Side-chain replacements in a nanobody against a Pseudonocardia monooxygenase

The target is an antibiotic biosynthesis monooxygenase from Pseudonocardia, or possibly one domain of it: MICAVVTYRVRPGREDEAVTLFGELTAASAQEPGCLTFRVHRSEEDPQEFLLYERYRDDAGLEAHRSSEHFTTLAVNGLFPLLESREPRLYRPLPDQRSQT

The starting nanobody, numbered sequentially along its chain, is: EVQLVESGGGLVQAGESLRLSCAASGSISNVLYVGWYRQPPGKQREGVAAILSSGIIIYAESVKGRFAISKANAKNTVYLQMNSLRPEDTAVYYCKVFTKKGSYWGQGTQVTVSS

Structure prediction before any mutation:
Amino acid sequence: MICAVVTYRVRPGREDEAVTLFGELTAASAQEPGCLTFRVHRSEEDPQEFLLYERYRDDAGLEAHRSSEHFTTLAVNGLFPLLESREPRLYRPLPDQRSQT
Amino acid sequence: EVQLVESGGGLVQAGESLRLSCAASGSISNVLYVGWYRQPPGKQREGVAAILSSGIIIYAESVKGRFAISKANAKNTVYLQMNSLRPEDTAVYYCKVFTKKGSYWGQGTQVTVSS
Repeated sequence: MICAVVTYRVRPGREDEAVTLFGELTAASAQEPGCLTFRVHRSEEDPQEFLLYERYRDDAGLEAHRSSEHFTTLAVNGLFPLLESREPRLYRPLPDQRSQT
Repeated sequence: EVQLVESGGGLVQAGESLRLSCAASGSISNVLYVGWYRQPPGKQREGVAAILSSGIIIYAESVKGRFAISKANAKNTVYLQMNSLRPEDTAVYYCKVFTKKGSYWGQGTQVTVSS
């Protein structure tokens, strides 16, 4: 499993358009067999800032997401022109973490 | 069962225009977006233009200002008007309907732009 935490900063005045695109990207990413979680959050303190929490089955799942036609359409061609910045950070779960339930 | 059929491809000279059409054989539910993709010779398929269900229109940077996507809902048809064509626009063009449950693709139409 690989976790991506991605901070997006959207240009002023483009936030509503970005929210629409984030919703469509979420719906499309949920169809990927290797995408386990895809959730978008908006900062309580900065209306321009969004945080994406993503989990992929493995490195192949992450690669399939980044190379997908819907990522190219919705993220690369749609969202990225609306941004001031984008900062992805990758994480892996620590060993021996088990669900309490 | 829905089928997508592209038409309007062909051979043209640089600077000329073509209009591609993509007709659907029936209604499709849960549509996220409808769009055009192209595969240049020896290259990966790339996005060209899309209309989202919200009405947002997206273009690849390389075609902005030259290509225009539109749709006629009464005809279940999506169009791609391609103006000021260049040799680098040479590709097989595919239409795609992306839904919450998966994708529909056409078989593709060849566009060749000679200099």

All structures and outcomes here come from prediction, and none has been measured in an assay.

The first design combines K100->R and K101->S in CDR3. K100 hydrogen-bonds through its backbone to the target's Q31, which K101 only grazes. The modelled interaction gets stronger, and this design becomes the template, the best so far and the basis for further replacements. Both positions keep their contacts, while the nanobody's L32 gains one with the target's E24. Neither replacement can be credited alone.

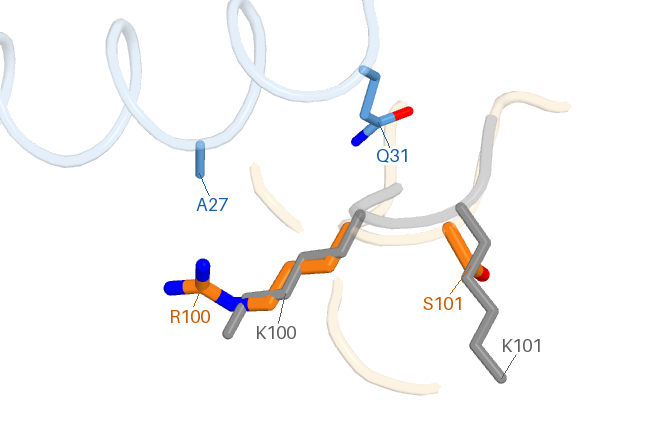
K100->R and K101->S near target A27 and Q31, with old side chains gray, new ones orange and target residues blue. Each close-up shows one of several predicted models, with close polar atoms joined by dashes; the text goes by what most predictions agree on, which may be fewer bonds.

In CDR2, L52->N replaces a leucine lying against the target's E24 and L74. The modelled interaction becomes far weaker. No reliable pose emerges, but asparagine's polar amide may be a poor neighbour for the target's leucine.

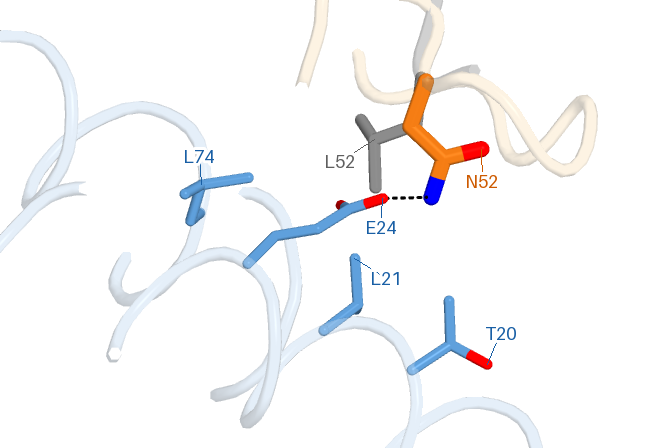
L52->N near target T20, L21, E24 and L74.

L32->I in CDR1 is next paired with L52->T. L32 rests on the target's E24 and A27, and L52 on its E24 and L74. Together they strengthen the modelled interaction, and both enter the template. I32 additionally reaches the target's A28, while T52 leaves L74 and hydrogen-bonds to E24. The nanobody's S54 also bonds to E24, and its framework R45 forms a salt bridge with the target's E69. Hydroxyl donors suit a carboxylate, which may explain part of the shared gain.

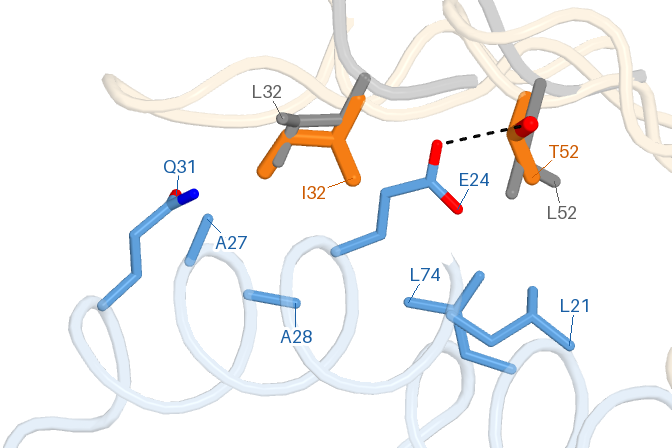
L32->I and L52->T near target L21, E24, A27, A28, Q31 and L74.

Y33->R replaces the CDR1 tyrosine that lies across the target's H70, T73 and L74. A much weaker modelled interaction results, with no dependable pose. A flexible, charged chain probably cannot cover this helical patch as a flat ring does.

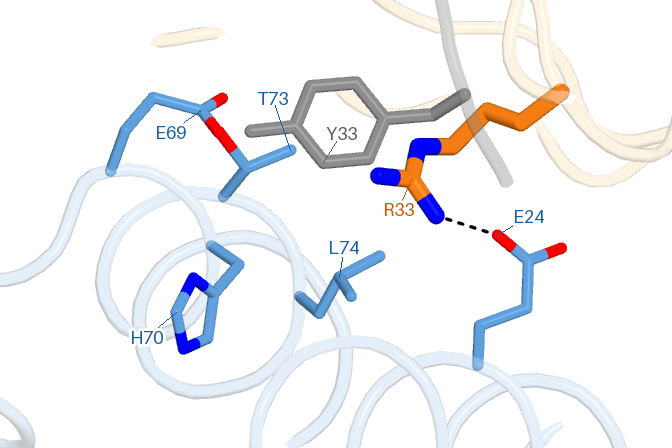
Y33->R near target E24, E69, H70, T73 and L74.

With I32->Y, an aromatic ring takes the place of the isoleucine touching the target's E24, A27 and A28. This weakens the modelled interaction sharply. Y32 retains only A27, the nanobody's Y37 and R45 lose bonds to the target's E69, and its F98 leaves the target's H70. Such distant losses suggest that the ring displaces the whole nanobody.

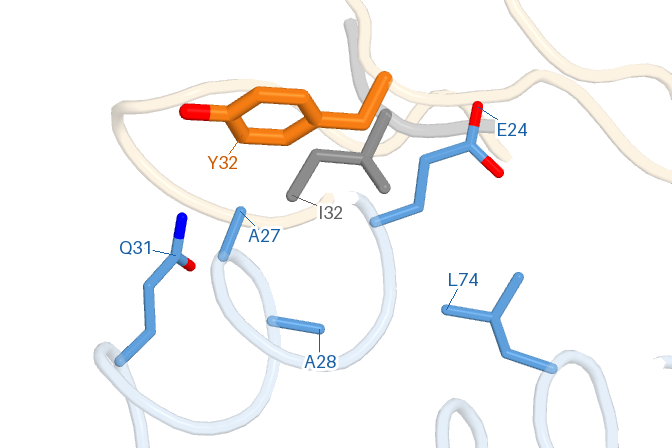
I32->Y near target E24, A27, A28, Q31 and L74.

S54->A removes the CDR2 hydroxyl that hydrogen-bonds to the target's E24. The modelled interaction is essentially unchanged, and the template keeps serine. Alanine merely brushes the target's T20 and E24, so the bond appears dispensable, perhaps because the nanobody's T52 supplies another.

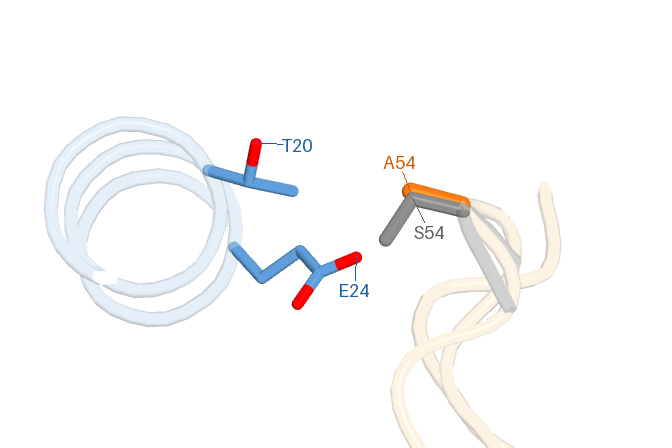
S54->A near target T20 and E24.

In CDR3, F98->Q replaces a ring in contact with the target's A28, Q31 and H70. Here the modelled interaction grows stronger, and Q98 joins the template. It keeps A28, gives up H70 and hydrogen-bonds to Q31. The nanobody's R100 now meets the target's A27, although its K96 loses a salt bridge to the target's E69. An amide can both donate and accept hydrogen bonds, probably making it a better partner for Q31 than a ring.

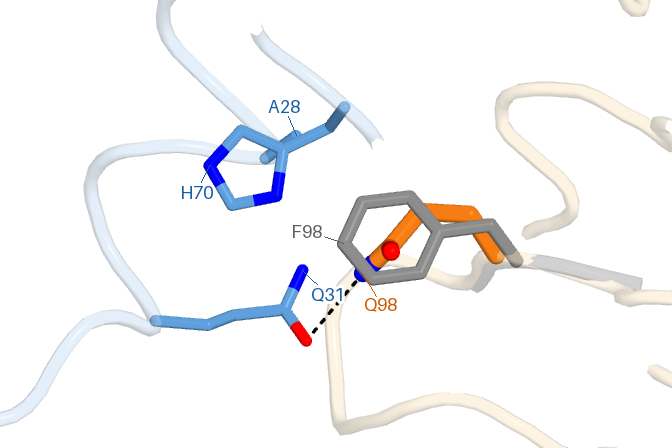
F98->Q near target A28, Q31 and H70.

Y33->P puts proline in place of the tyrosine covering the target's H70, T73 and L74. The modelled interaction is far weaker, and no pose is trustworthy. Proline lacks tyrosine's reach and may also distort the backbone.

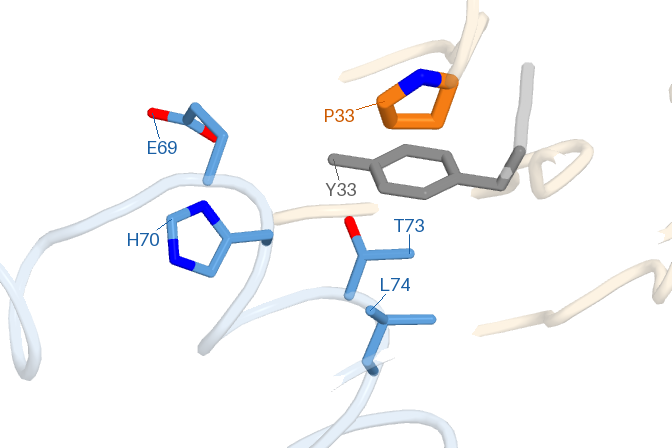
Y33->P near target E69, H70, T73 and L74.

T52->Y exchanges the threonine that touches and hydrogen-bonds to the target's E24 for a larger hydroxyl-bearing residue. The modelled interaction weakens greatly. The nanobody cannot be placed with confidence, plausibly because the ring is too bulky for this position.

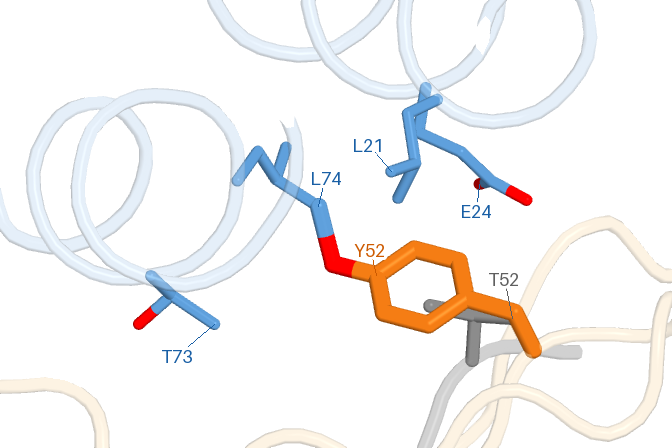
T52->Y near target L21, E24, T73 and L74.

S101->Q lengthens a CDR3 residue that scarcely meets the target's Q31. The modelled interaction holds steady, and serine stays in the template. Glutamine makes equally little contact, suggesting that this side chain is peripheral.

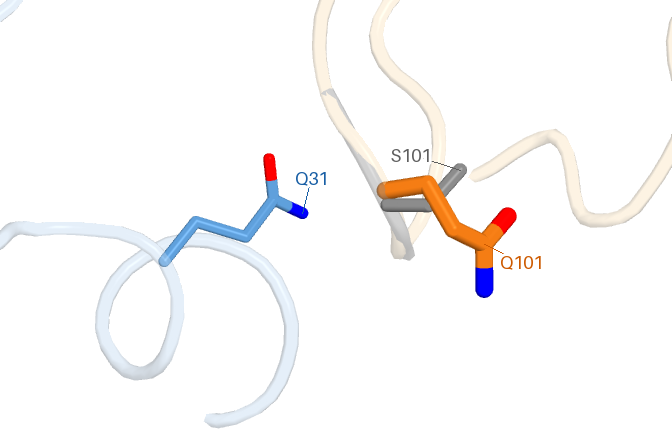
S101->Q near target Q31.

Another design combines T52->L and S101->P, changing the threonine bonded to the target's E24 and the serine skimming its Q31. The pair leaves the modelled interaction much weaker. L52 touches the target's L21, E24 and L74 but cannot hydrogen-bond through its side chain, and P101 remains marginal. The nanobody also loses the bonds from S54 to E24 and from the G102 backbone to Q31, along with R100's contact with A27. Since earlier templates accommodated L52, proline may be bending CDR3, though the effects cannot be separated.

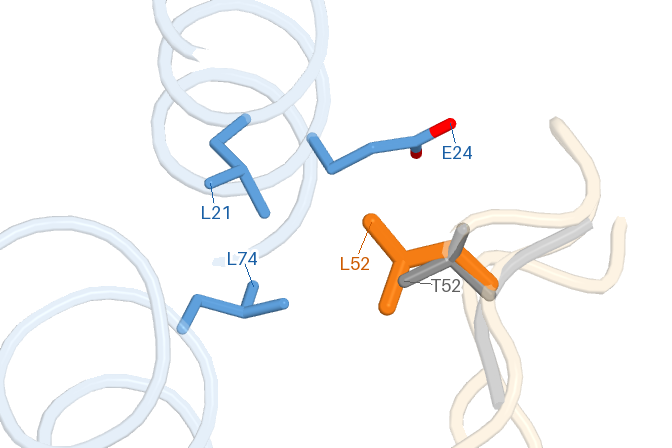
T52->L near target L21, E24 and L74.

I32->H places an imidazole where isoleucine meets the target's E24, A27 and A28. A large weakening of the modelled interaction follows. H32 misses A28, the nanobody's Y33 slips off the target's T73, and Y37 and R45 again lose bonds to E69. As with tyrosine, a ring seems to fit poorly here.

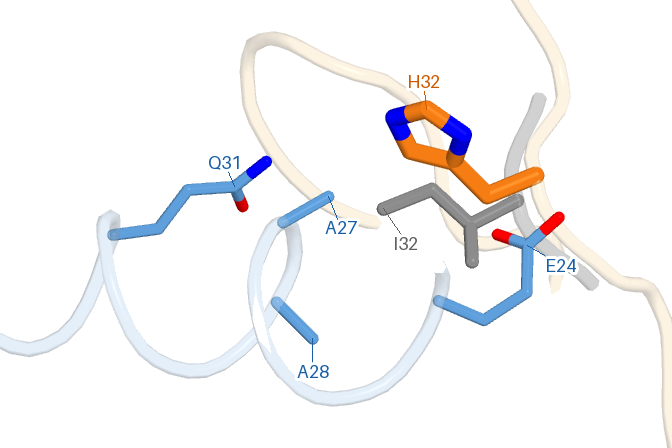
I32->H near target E24, A27, A28 and Q31.

I56->L and I58->V alter two CDR2 isoleucines, the first against the target's E17, T20 and L21, the second against its N77 and G78. The modelled interaction gets weaker. Both new residues touch the same partners as before, so the contacts do not explain the loss.

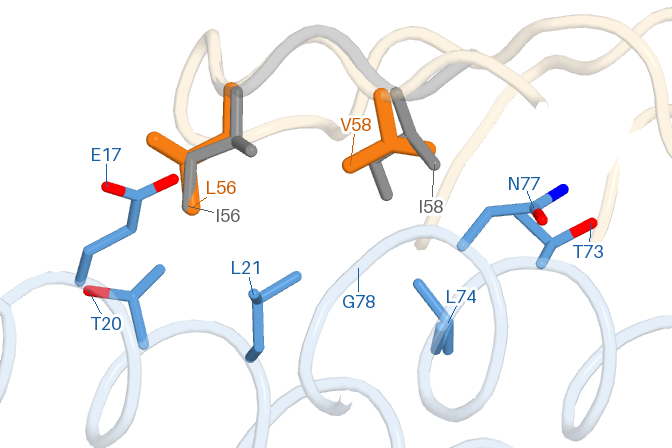
I56->L and I58->V near target E17, T20, L21, T73, L74, N77 and G78.

Y33->H accompanies S54->Y, replacing the ring on the target's H70, T73 and L74 and the serine bonded to its E24. The modelled interaction comes out far weaker, without a credible pose. A smaller, more polar ring at 33, crowding at 54, or both could be responsible.

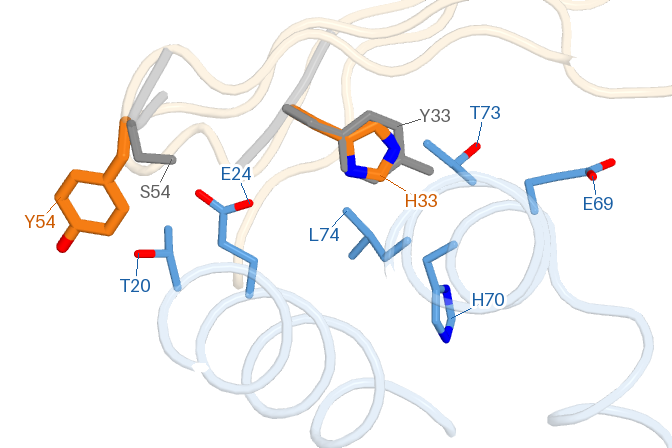
Y33->H and S54->Y near target T20, E24, E69, H70, T73 and L74.

Y33->F and T52->S remove a hydroxyl from the ring over the target's H70, T73 and L74, and a methyl from the threonine at its E24. The result is a weaker modelled interaction. F33 keeps all its partners, and the nanobody's K96 regains its salt bridge to E69. S52 still hydrogen-bonds to E24 but no longer packs against it, so either missing group may matter.

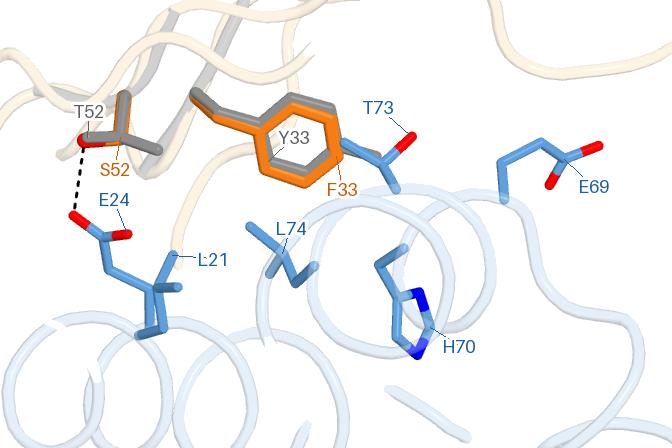
Y33->F and T52->S near target L21, E24, E69, H70, T73 and L74.

S54->D substitutes an acid for the serine bonded to the target's E24. The modelled interaction weakens severely. D54 touches the target's T20 but brings its negative charge close to E24, and the nanobody's Q98 loses the target's A28. Because alanine was tolerated, repulsion is a likelier cause than the missing bond.

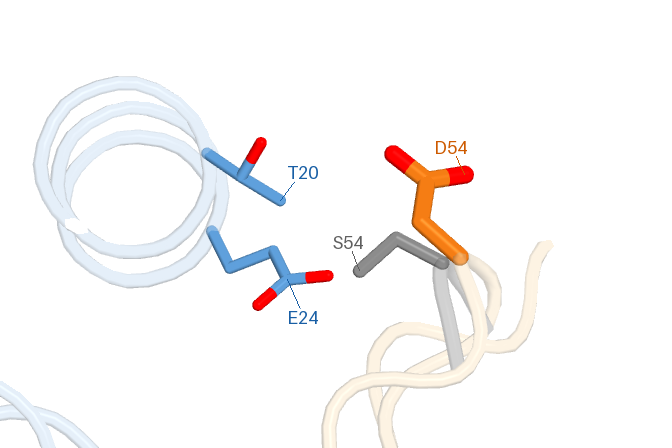
S54->D near target T20 and E24.

I58->Y enlarges the residue resting on the target's N77 and G78. This makes the modelled interaction much weaker. Y58 keeps both partners and even adds the target's L21, so the contacts offer no clear explanation, although the ring may be too large.

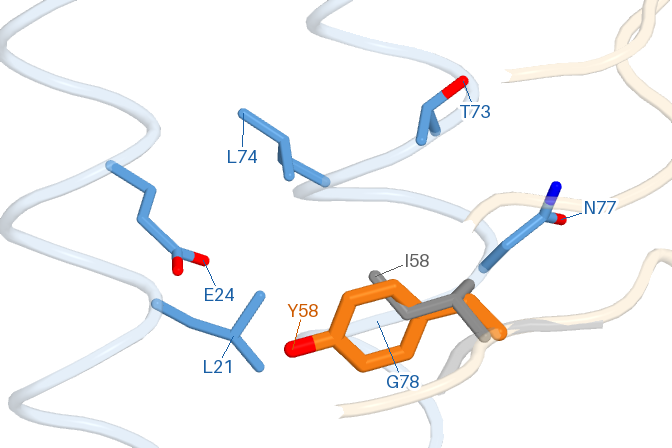
I58->Y near target L21, E24, T73, L74, N77 and G78.

I32->L and Y33->W change CDR1 neighbours, one on the target's E24, A27 and A28, the other on its H70, T73 and L74. The modelled interaction is greatly weakened. W33 adds A28, but L32 retains only A27. The nanobody's Q98 and R100 lose A28 and A27 respectively, and Y37 loses its bond to the E69 backbone. Tryptophan may crowd its neighbours, though the leucine could also contribute.

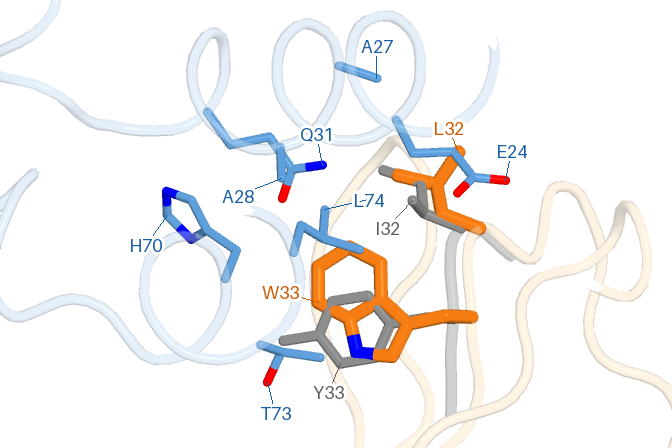
I32->L and Y33->W near target E24, A27, A28, Q31, H70, T73 and L74.

S54->N and I56->H replace the serine bonded to the target's E24 and the isoleucine on its E17, T20 and L21. The modelled interaction weakens. N54 preserves the bond and touches T20, whereas H56 reaches only E17. Lost nonpolar packing at 56 is a plausible, though unisolated, cause.

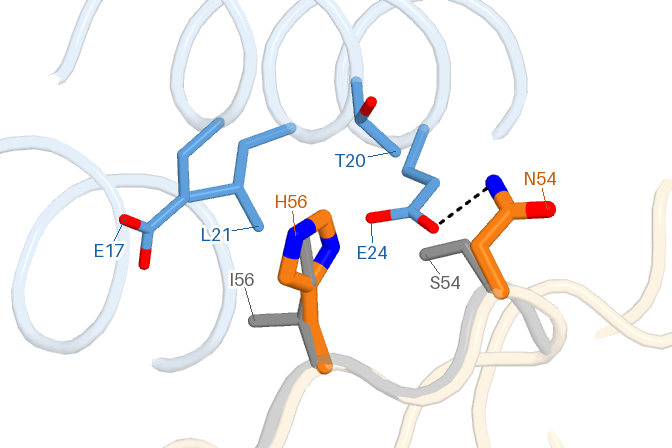
S54->N and I56->H near target E17, T20, L21 and E24.

The best design overall carries L32->I, L52->T, F98->Q, K100->R and K101->S. Its modelled interaction is far stronger than that of the starting nanobody, and its interface is predicted with confidence.

Its sequence is: EVQLVESGGGLVQAGESLRLSCAASGSISNVIYVGWYRQPPGKQREGVAAITSSGIIIYAESVKGRFAISKANAKNTVYLQMNSLRPEDTAVYYCKVQTRSGSYWGQGTQVTVSS

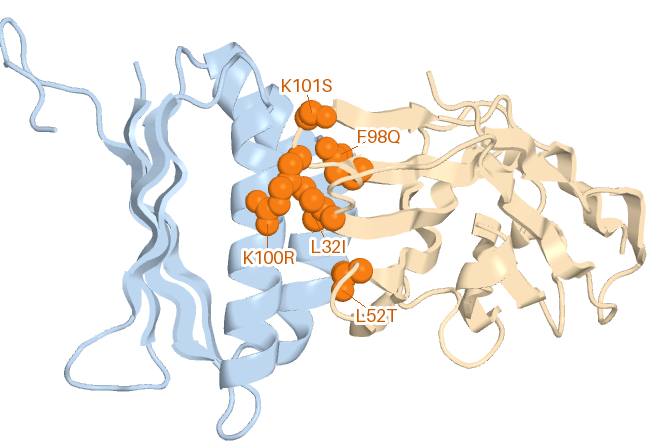
The final complex, with the target pale blue, the nanobody pale orange and side chains that differ from the start as orange spheres.

Against this helical site, the predictions favor compact, branched side chains around one aromatic residue. That residue is the nanobody's Y33, on the target's H70, T73 and L74. Isoleucine suits position 32, against the target's E24, A27 and A28, as well as 56, against E17, T20 and L21, and 58, against N77 and G78.

The favored polar partners are threonine at 52 and a small neutral residue at 54 beside the target's E24, and glutamine at 98 for its Q31, which also bonds to the backbone of nanobody residues 99, 100 and 102. Framework Y37, R45 and W105, with K96 in CDR3, meet the target's E69, though none was varied. Position 101 accepts serine or glutamine. The predictions disfavor rings at 32, 52 and 58, asparagine at 52, a negative charge at 54 and the loss of tyrosine at 33, and they suggest caution with proline in CDR3.